# Substitutions in a minibinder against a Thermococci MIP18 family-like protein

The starting design is an 88-residue minibinder that sets three helices against its target, a MIP18 family-like domain-containing protein from Thermococci. All structures and outcomes here come from computation, and none from experiment.

Target sequence: MGRREILELLKSVKNPFTDMDIVSEGLVTKVEVDEVENKVRIYVAFARHTPPHPFVMAVNWPLQAKIVRDMVKVLEDKVGYLEILDDTTLQRYYPLNDEE

Starting design: SEREEVEEMVKEMKVDIYQVMEAVRGESREFKKRQLQELLAHVQGDIRKAERMLKRAEAPDRREGIQLAIFYLKEAEELFQKLIGELN

The two are predicted to dock like this:
Amino acid sequence: MGRREILELLKSVKNPFTDMDIVSEGLVTKVEVDEVENKVRIYVAFARHTPPHPFVMAVNWPLQAKIVRDMVKVLEDKVGYLEILDDTTLQRYYPLNDEE
Amino acid sequence: SEREEVEEMVKEMKVDIYQVMEAVRGESREFKKRQLQELLAHVQGDIRKAERMLKRAEAPDRREGIQLAIFYLKEAEELFQKLIGELN
């Protein structure tokens, strides 16, 4: 599955507060595809839009978690390996080590 | 439903806020109050932005989404005001 098809699937994922899809809103900033191994890595602009203040992070994390969950839902049956990373800090949002 | 999802997100946010409060329990009143006041200002700014978006939004689904965002942000504002008041 190529980069273009992955972006089209991601357009079905919406920010529930803006009613805009995450691709059009600019939250998805890079998609890396290894077609040989069927691996996909997606980069999201979460940290650079979230001030590094613990209480601000606490307000934003449930929204970010919802978006990640929705991305996984539309992609997990279509790719062999999926990784979702922050586009600045490279923090991994998916997969999480112990499925907590 | 979207409303139910946002209500769960509010619960998660409040749990997270109380966990931060517990993590900083040993800090001075003045430090904690300053931190909460800074966050309150951010939340109030986000509410103002969302209210401006709502004035321009025409589609019913978009209006509903913005209203749910305002609801989420006002729940945060209320909790921060409460916590600041408890430090007085």

Binder helix 1 runs along a helical stretch of the target, from Pro54 and Phe55 past Val59 and Pro62 to Lys66. Helix 2 meets target His53, Phe55 and Val56. Helix 3 reaches from target Phe55 and Val59 to a loop bearing Phe17 and Asp19. Each variant is made from the best design so far, called the incumbent, and is compared with it.

## Helix 3 and the target's Phe17 loop

Binder Gly65 only grazes target Pro16 and Phe17. Does G65Y favour binding or disfavour it? It is predicted to disfavour it, and the starting design stays. The variant has no reliable modelled pose, so its contacts are unknown. Possibly helix 3 lies too near the loop to fit a ring where there was no side chain.

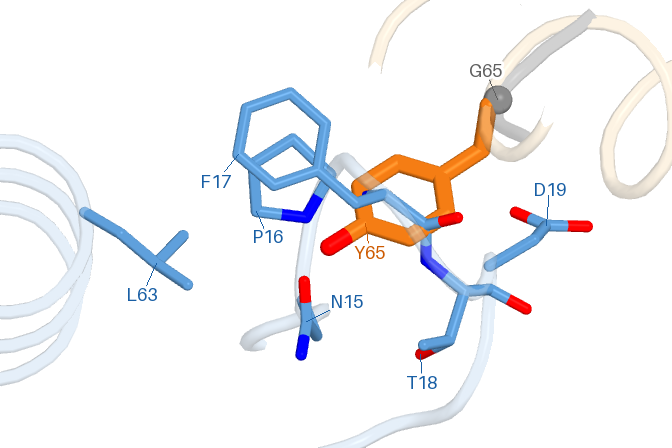
G65Y laid onto the incumbent's pose near target Pro16, Phe17 and Asp19, with the old residue gray, the new one orange and the target's residues blue. Only one of the repeated predictions is pictured each time, with dashes for its possible hydrogen bonds; the text follows the consensus of the predictions, so the two can differ.

Binder Tyr72 rests against target Phe17 and Val59 and hydrogen-bonds to the Val59 backbone. Is the Y72H variant predicted to bind more strongly? No, it appears to bind more weakly, and tyrosine is kept. The complex cannot be placed with confidence. Histidine is shorter and more polar, so it probably cannot both cover these hydrophobic residues and reach the backbone.

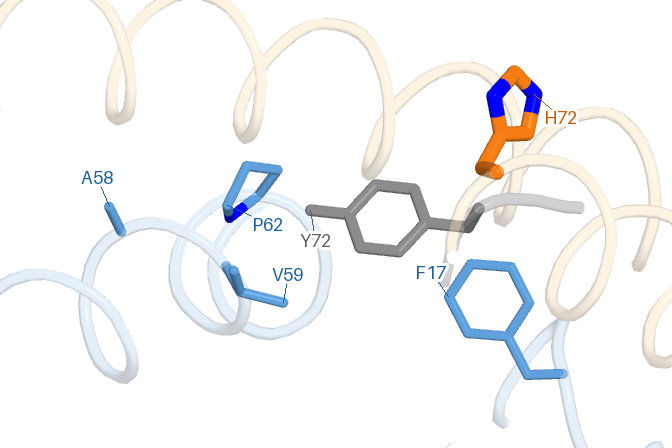
Y72H laid onto the incumbent's pose, with target Phe17, Ala58, Val59 and Pro62.

Binder Asp61 makes marginal contact with target Asp19. Does D61G make the binder bind better? Yes, predicted binding rises greatly, and this variant becomes the incumbent. Gly61 likewise only skims Asp19. Elsewhere, binder His42 loses its contact with target Val56, binder Arg62 loses its contact with Asp19, and binder Glu2 now lies near Asp19. Removing a negative charge beside an acidic residue may help, but the contacts do not explain so large a gain.

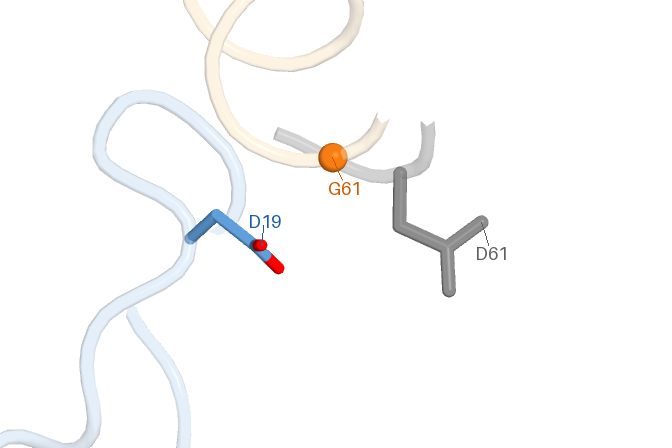
D61G beside target Asp19.

## Helix 1, from the target's loop to its helical face

Binder Met13 lies against target Val59. True or false: relative to the incumbent, M13I would favour binding? False; it is predicted to disfavour binding heavily, so methionine stays. No dependable pose emerges. Both residues are hydrophobic, which suggests a problem of shape: isoleucine branches next to the backbone and may not fit where a slender, flexible methionine does.

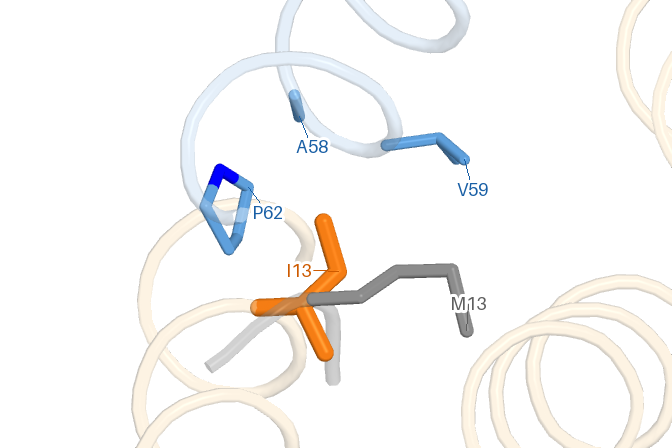
M13I with target Ala58, Val59 and Pro62.

Binder Glu2 holds its negative charge close to that of target Asp19. What is the verdict on E2R: tighter, looser or the same? Much tighter, by prediction, and the incumbent now carries D61G+E2R. Arg2 forms a salt bridge with Asp19, hydrogen-bonds to the backbone of target Pro16 and packs against both. The likely reason is that repulsion becomes attraction, through a side chain long enough to engage the loop in two places.

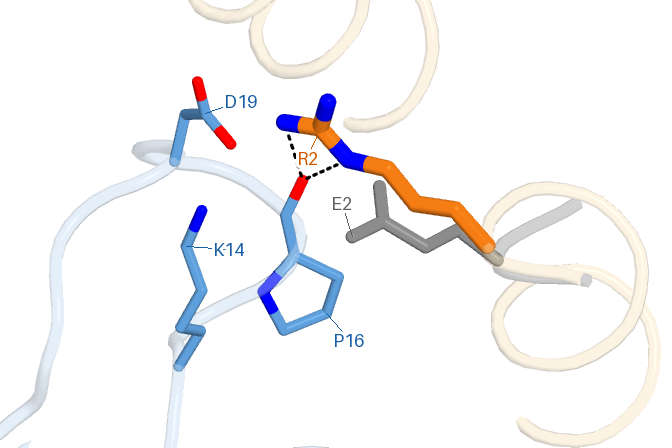
E2R with target Lys14, Pro16 and Asp19.

Binder Met9 nestles among target Phe17, Pro62 and Leu63. Does M9W favour binding or disfavour it? It strongly disfavours it in the computation, and Met9 is retained. Trp9 keeps those partners and adds target Pro16 and Lys66, while binder His42 regains target Val56. These added contacts do not account for the loss. A rigid indole may strain a site that suits methionine, so touching more of the target need not mean fitting it better.

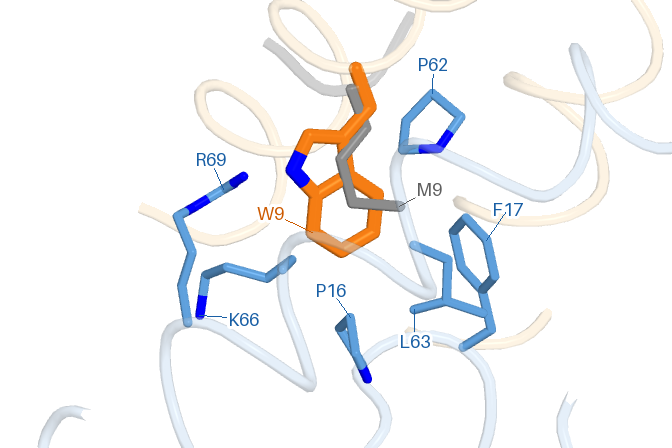
M9W among target Pro16, Phe17, Pro62, Leu63 and Lys66.

Binder Arg2 pairs with target Asp19 and bonds to the Pro16 backbone. Is the R2H variant predicted to bind more strongly? No, it appears weaker, and the incumbent stands. His2 still touches Pro16 but makes neither polar interaction, and the salt bridge from binder Glu5 to target Lys66 also disappears. Histidine, short and mostly uncharged, is presumably a poor partner for Asp19 at this distance.

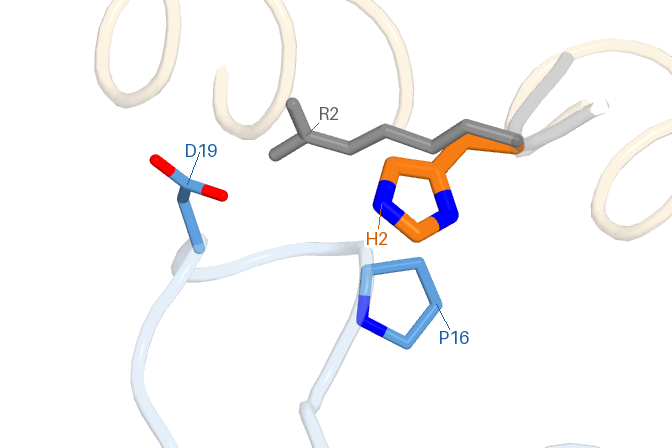
R2H with target Pro16 and Asp19.

R2Y replaces the same arginine, with its links to target Pro16 and Asp19, by a larger aromatic residue. Does it make the binder bind better? No, it is expected to bind far worse, and arginine remains. This variant yields no trustworthy pose. Taken with glutamate and histidine, it suggests that position 2 needs positive charge and reach, which bulk cannot replace.

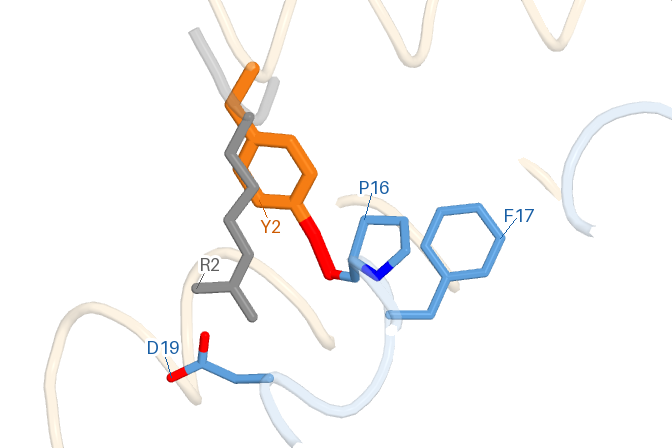
R2Y with target Pro16, Phe17 and Asp19.

## Helix 1 along the target's Phe55 to Lys66 stretch

Binder Glu12 leans on target Pro62. True or false: E12L would favour binding? False; modelled binding weakens, and the substitution is dropped. Leu12 also touches Pro62 and gains no partner, so the contacts leave the loss unexplained. The position may be partly exposed to water, where a polar tip is more comfortable than a hydrocarbon.

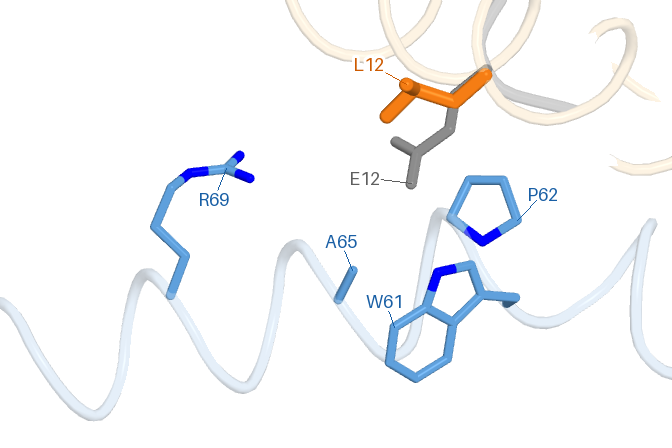
E12L with target Trp61, Pro62, Ala65 and Arg69.

Binder Asp16 contacts target Ala58. Is binding with D16V tighter, looser or the same? It is predicted to be about the same, so Asp16 stays. Valine meets Ala58 as aspartate does. Since a charged residue and a hydrophobic one of similar size fare alike, this contact probably depends little on side-chain chemistry.

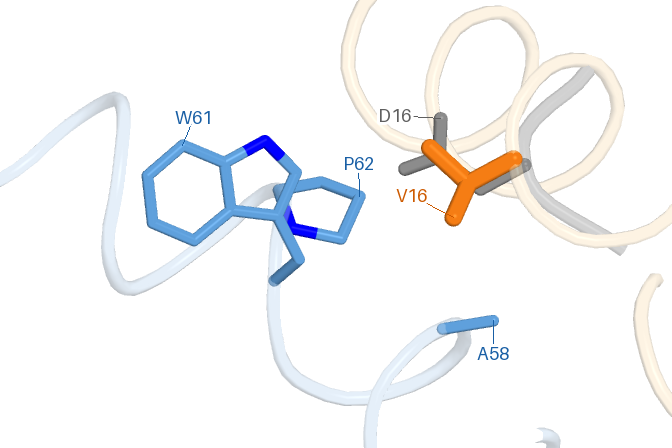
D16V with target Ala58, Trp61 and Pro62.

Binder Glu5 lies along target Lys66 and forms a salt bridge with it. Does E5Y favour binding or disfavour it? It is computed to disfavour it sharply, leaving the incumbent in place. Tyr5 touches target Pro16 and Lys66 and hydrogen-bonds to target Asp70, but the salt bridge is gone. The new interactions apparently cannot make up for the charge pair.

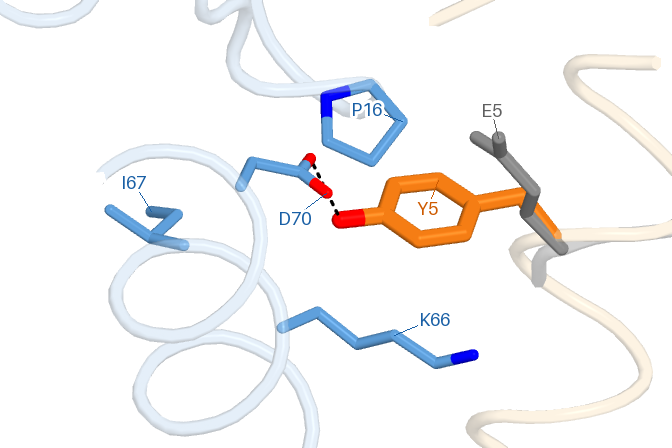
E5Y with target Pro16, Lys66, Ile67 and Asp70.

E5W exchanges that same partner of target Lys66 for tryptophan. Is this variant predicted to bind more strongly? No, it appears to bind far more weakly, and Glu5 is kept. Trp5 rests against target Pro16 and Lys66 with no salt bridge. Both aromatic variants point to a need for negative charge here, although their bulk could also contribute.

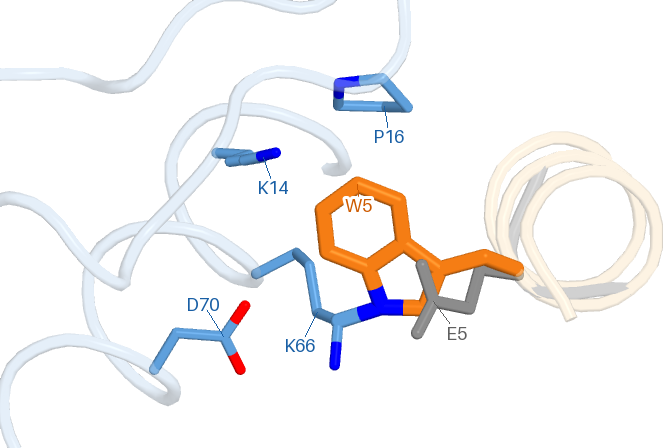
E5W with target Lys14, Pro16, Lys66 and Asp70.

Binder Met21 is one of several side chains around target Phe55. Does M21V improve binding? No, predicted binding stays about level, and the incumbent is unchanged. Val21 still reaches Phe55. A smaller hydrophobic residue seems sufficient, perhaps because binder Ile17, Val20, Leu36 and Phe80 share the work of covering the ring.

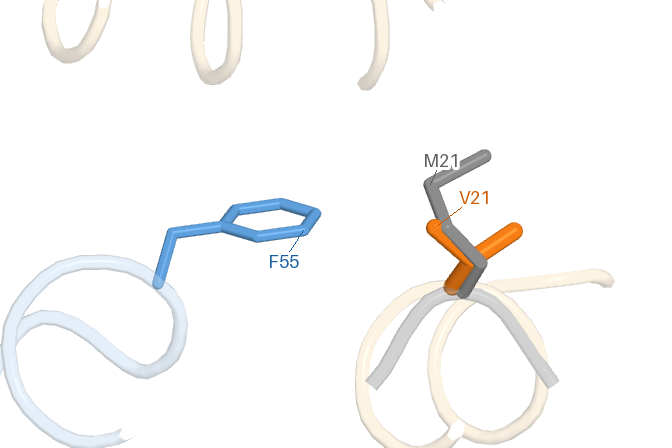
M21V beside target Phe55.

## Helix 2 and the target's His53

In the incumbent, binder Leu39 touches target His53, Phe55 and Val56. True or false: L39A would favour binding? True, according to the prediction, and L39A is carried forward. Ala39 touches only Phe55, but its neighbours gain contacts: the Gln35 backbone and Glu38 hydrogen-bond to target His53, and His42 meets target Pro51. The smaller side chain probably lets helix 2 settle more closely against this loop.

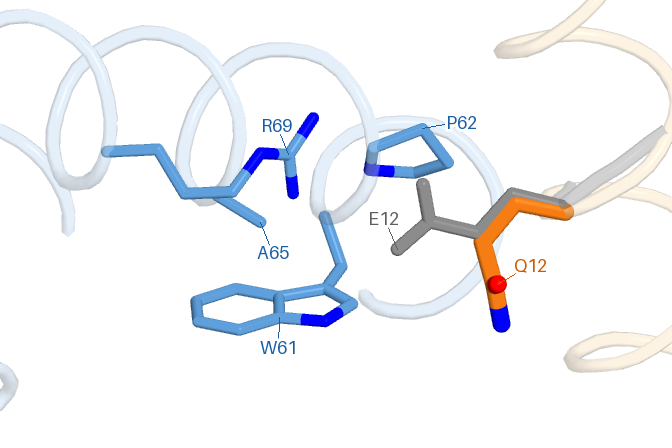
E12Q with target Trp61, Pro62, Ala65 and Arg69.



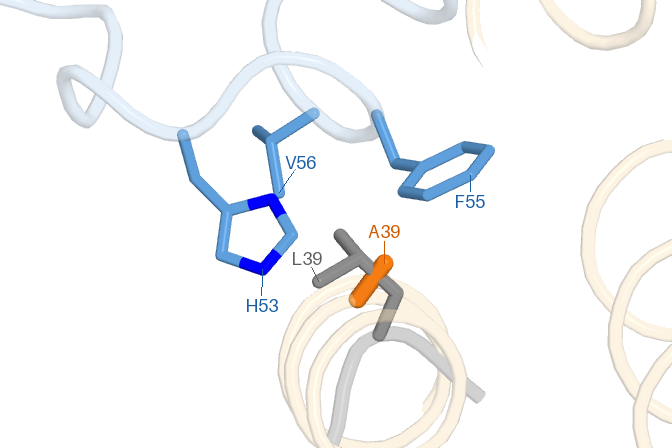
L39A with target His53, Phe55 and Val56.

Binder Glu38 now hydrogen-bonds to target His53. Does E38D favour binding or disfavour it? Neither, it seems from the computation, and Glu38 stays. The shorter Asp38 only brushes His53, and binder Gln35 no longer packs against that residue. The Glu38 hydrogen bond therefore seems to add little, and is unlikely to explain the benefit of L39A alone.

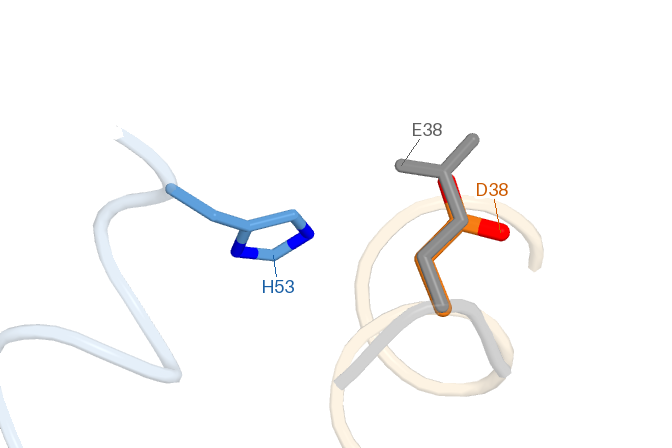
E38D beside target His53.

One helix 1 variant belongs between M21V and L39A in the series, and is compared with the D61G+E2R incumbent. It replaces binder Glu12, which sits against target Pro62. Is binding with E12Q tighter, looser or the same? About the same, by prediction, so Glu12 is retained. Gln12 keeps the Pro62 contact. Set beside E12L, this suggests that polarity matters more than charge at position 12.

## The whole interface

The best design overall is E2R+L39A+D61G. It is predicted to bind far better than the starting design, and its interface is modelled with confidence.

Final design: SRREEVEEMVKEMKVDIYQVMEAVRGESREFKKRQLQEALAHVQGDIRKAERMLKRAEAPGRREGIQLAIFYLKEAEELFQKLIGELN

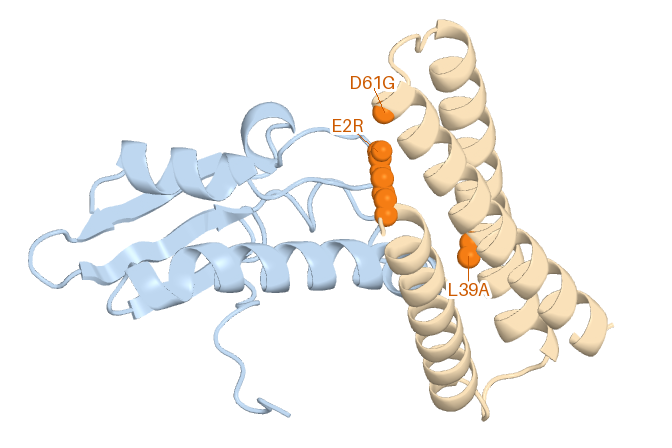
The final complex, with the target pale blue, the binder pale orange and the substitutions E2R+L39A+D61G as orange spheres.

The predictions favour a binder that covers target Phe17, Phe55, Val59 and Pro62 with closely fitting hydrophobic side chains. Flexible methionines suit binder positions 9 and 13, and tyrosine at 72 combines packing with a hydrogen bond to the target backbone. Binder Ile17, Val20, Leu36 and Phe80 surround Phe55, though no variant tests them.

Around that core, they favour complementary charges, with binder Arg2 facing target Asp19 and binder Glu5 facing target Lys66. They also prefer alanine to leucine at 39, glycine to aspartate at 61, and a polar residue at 12. Positions 16, 21 and 38 each tolerate the one alternative tried.

The changes to avoid, on these predictions, are aromatic rings at binder positions 2, 5, 9 and 65, isoleucine at 13, leucine at 12, histidine at 72, and acidic side chains near target Asp19.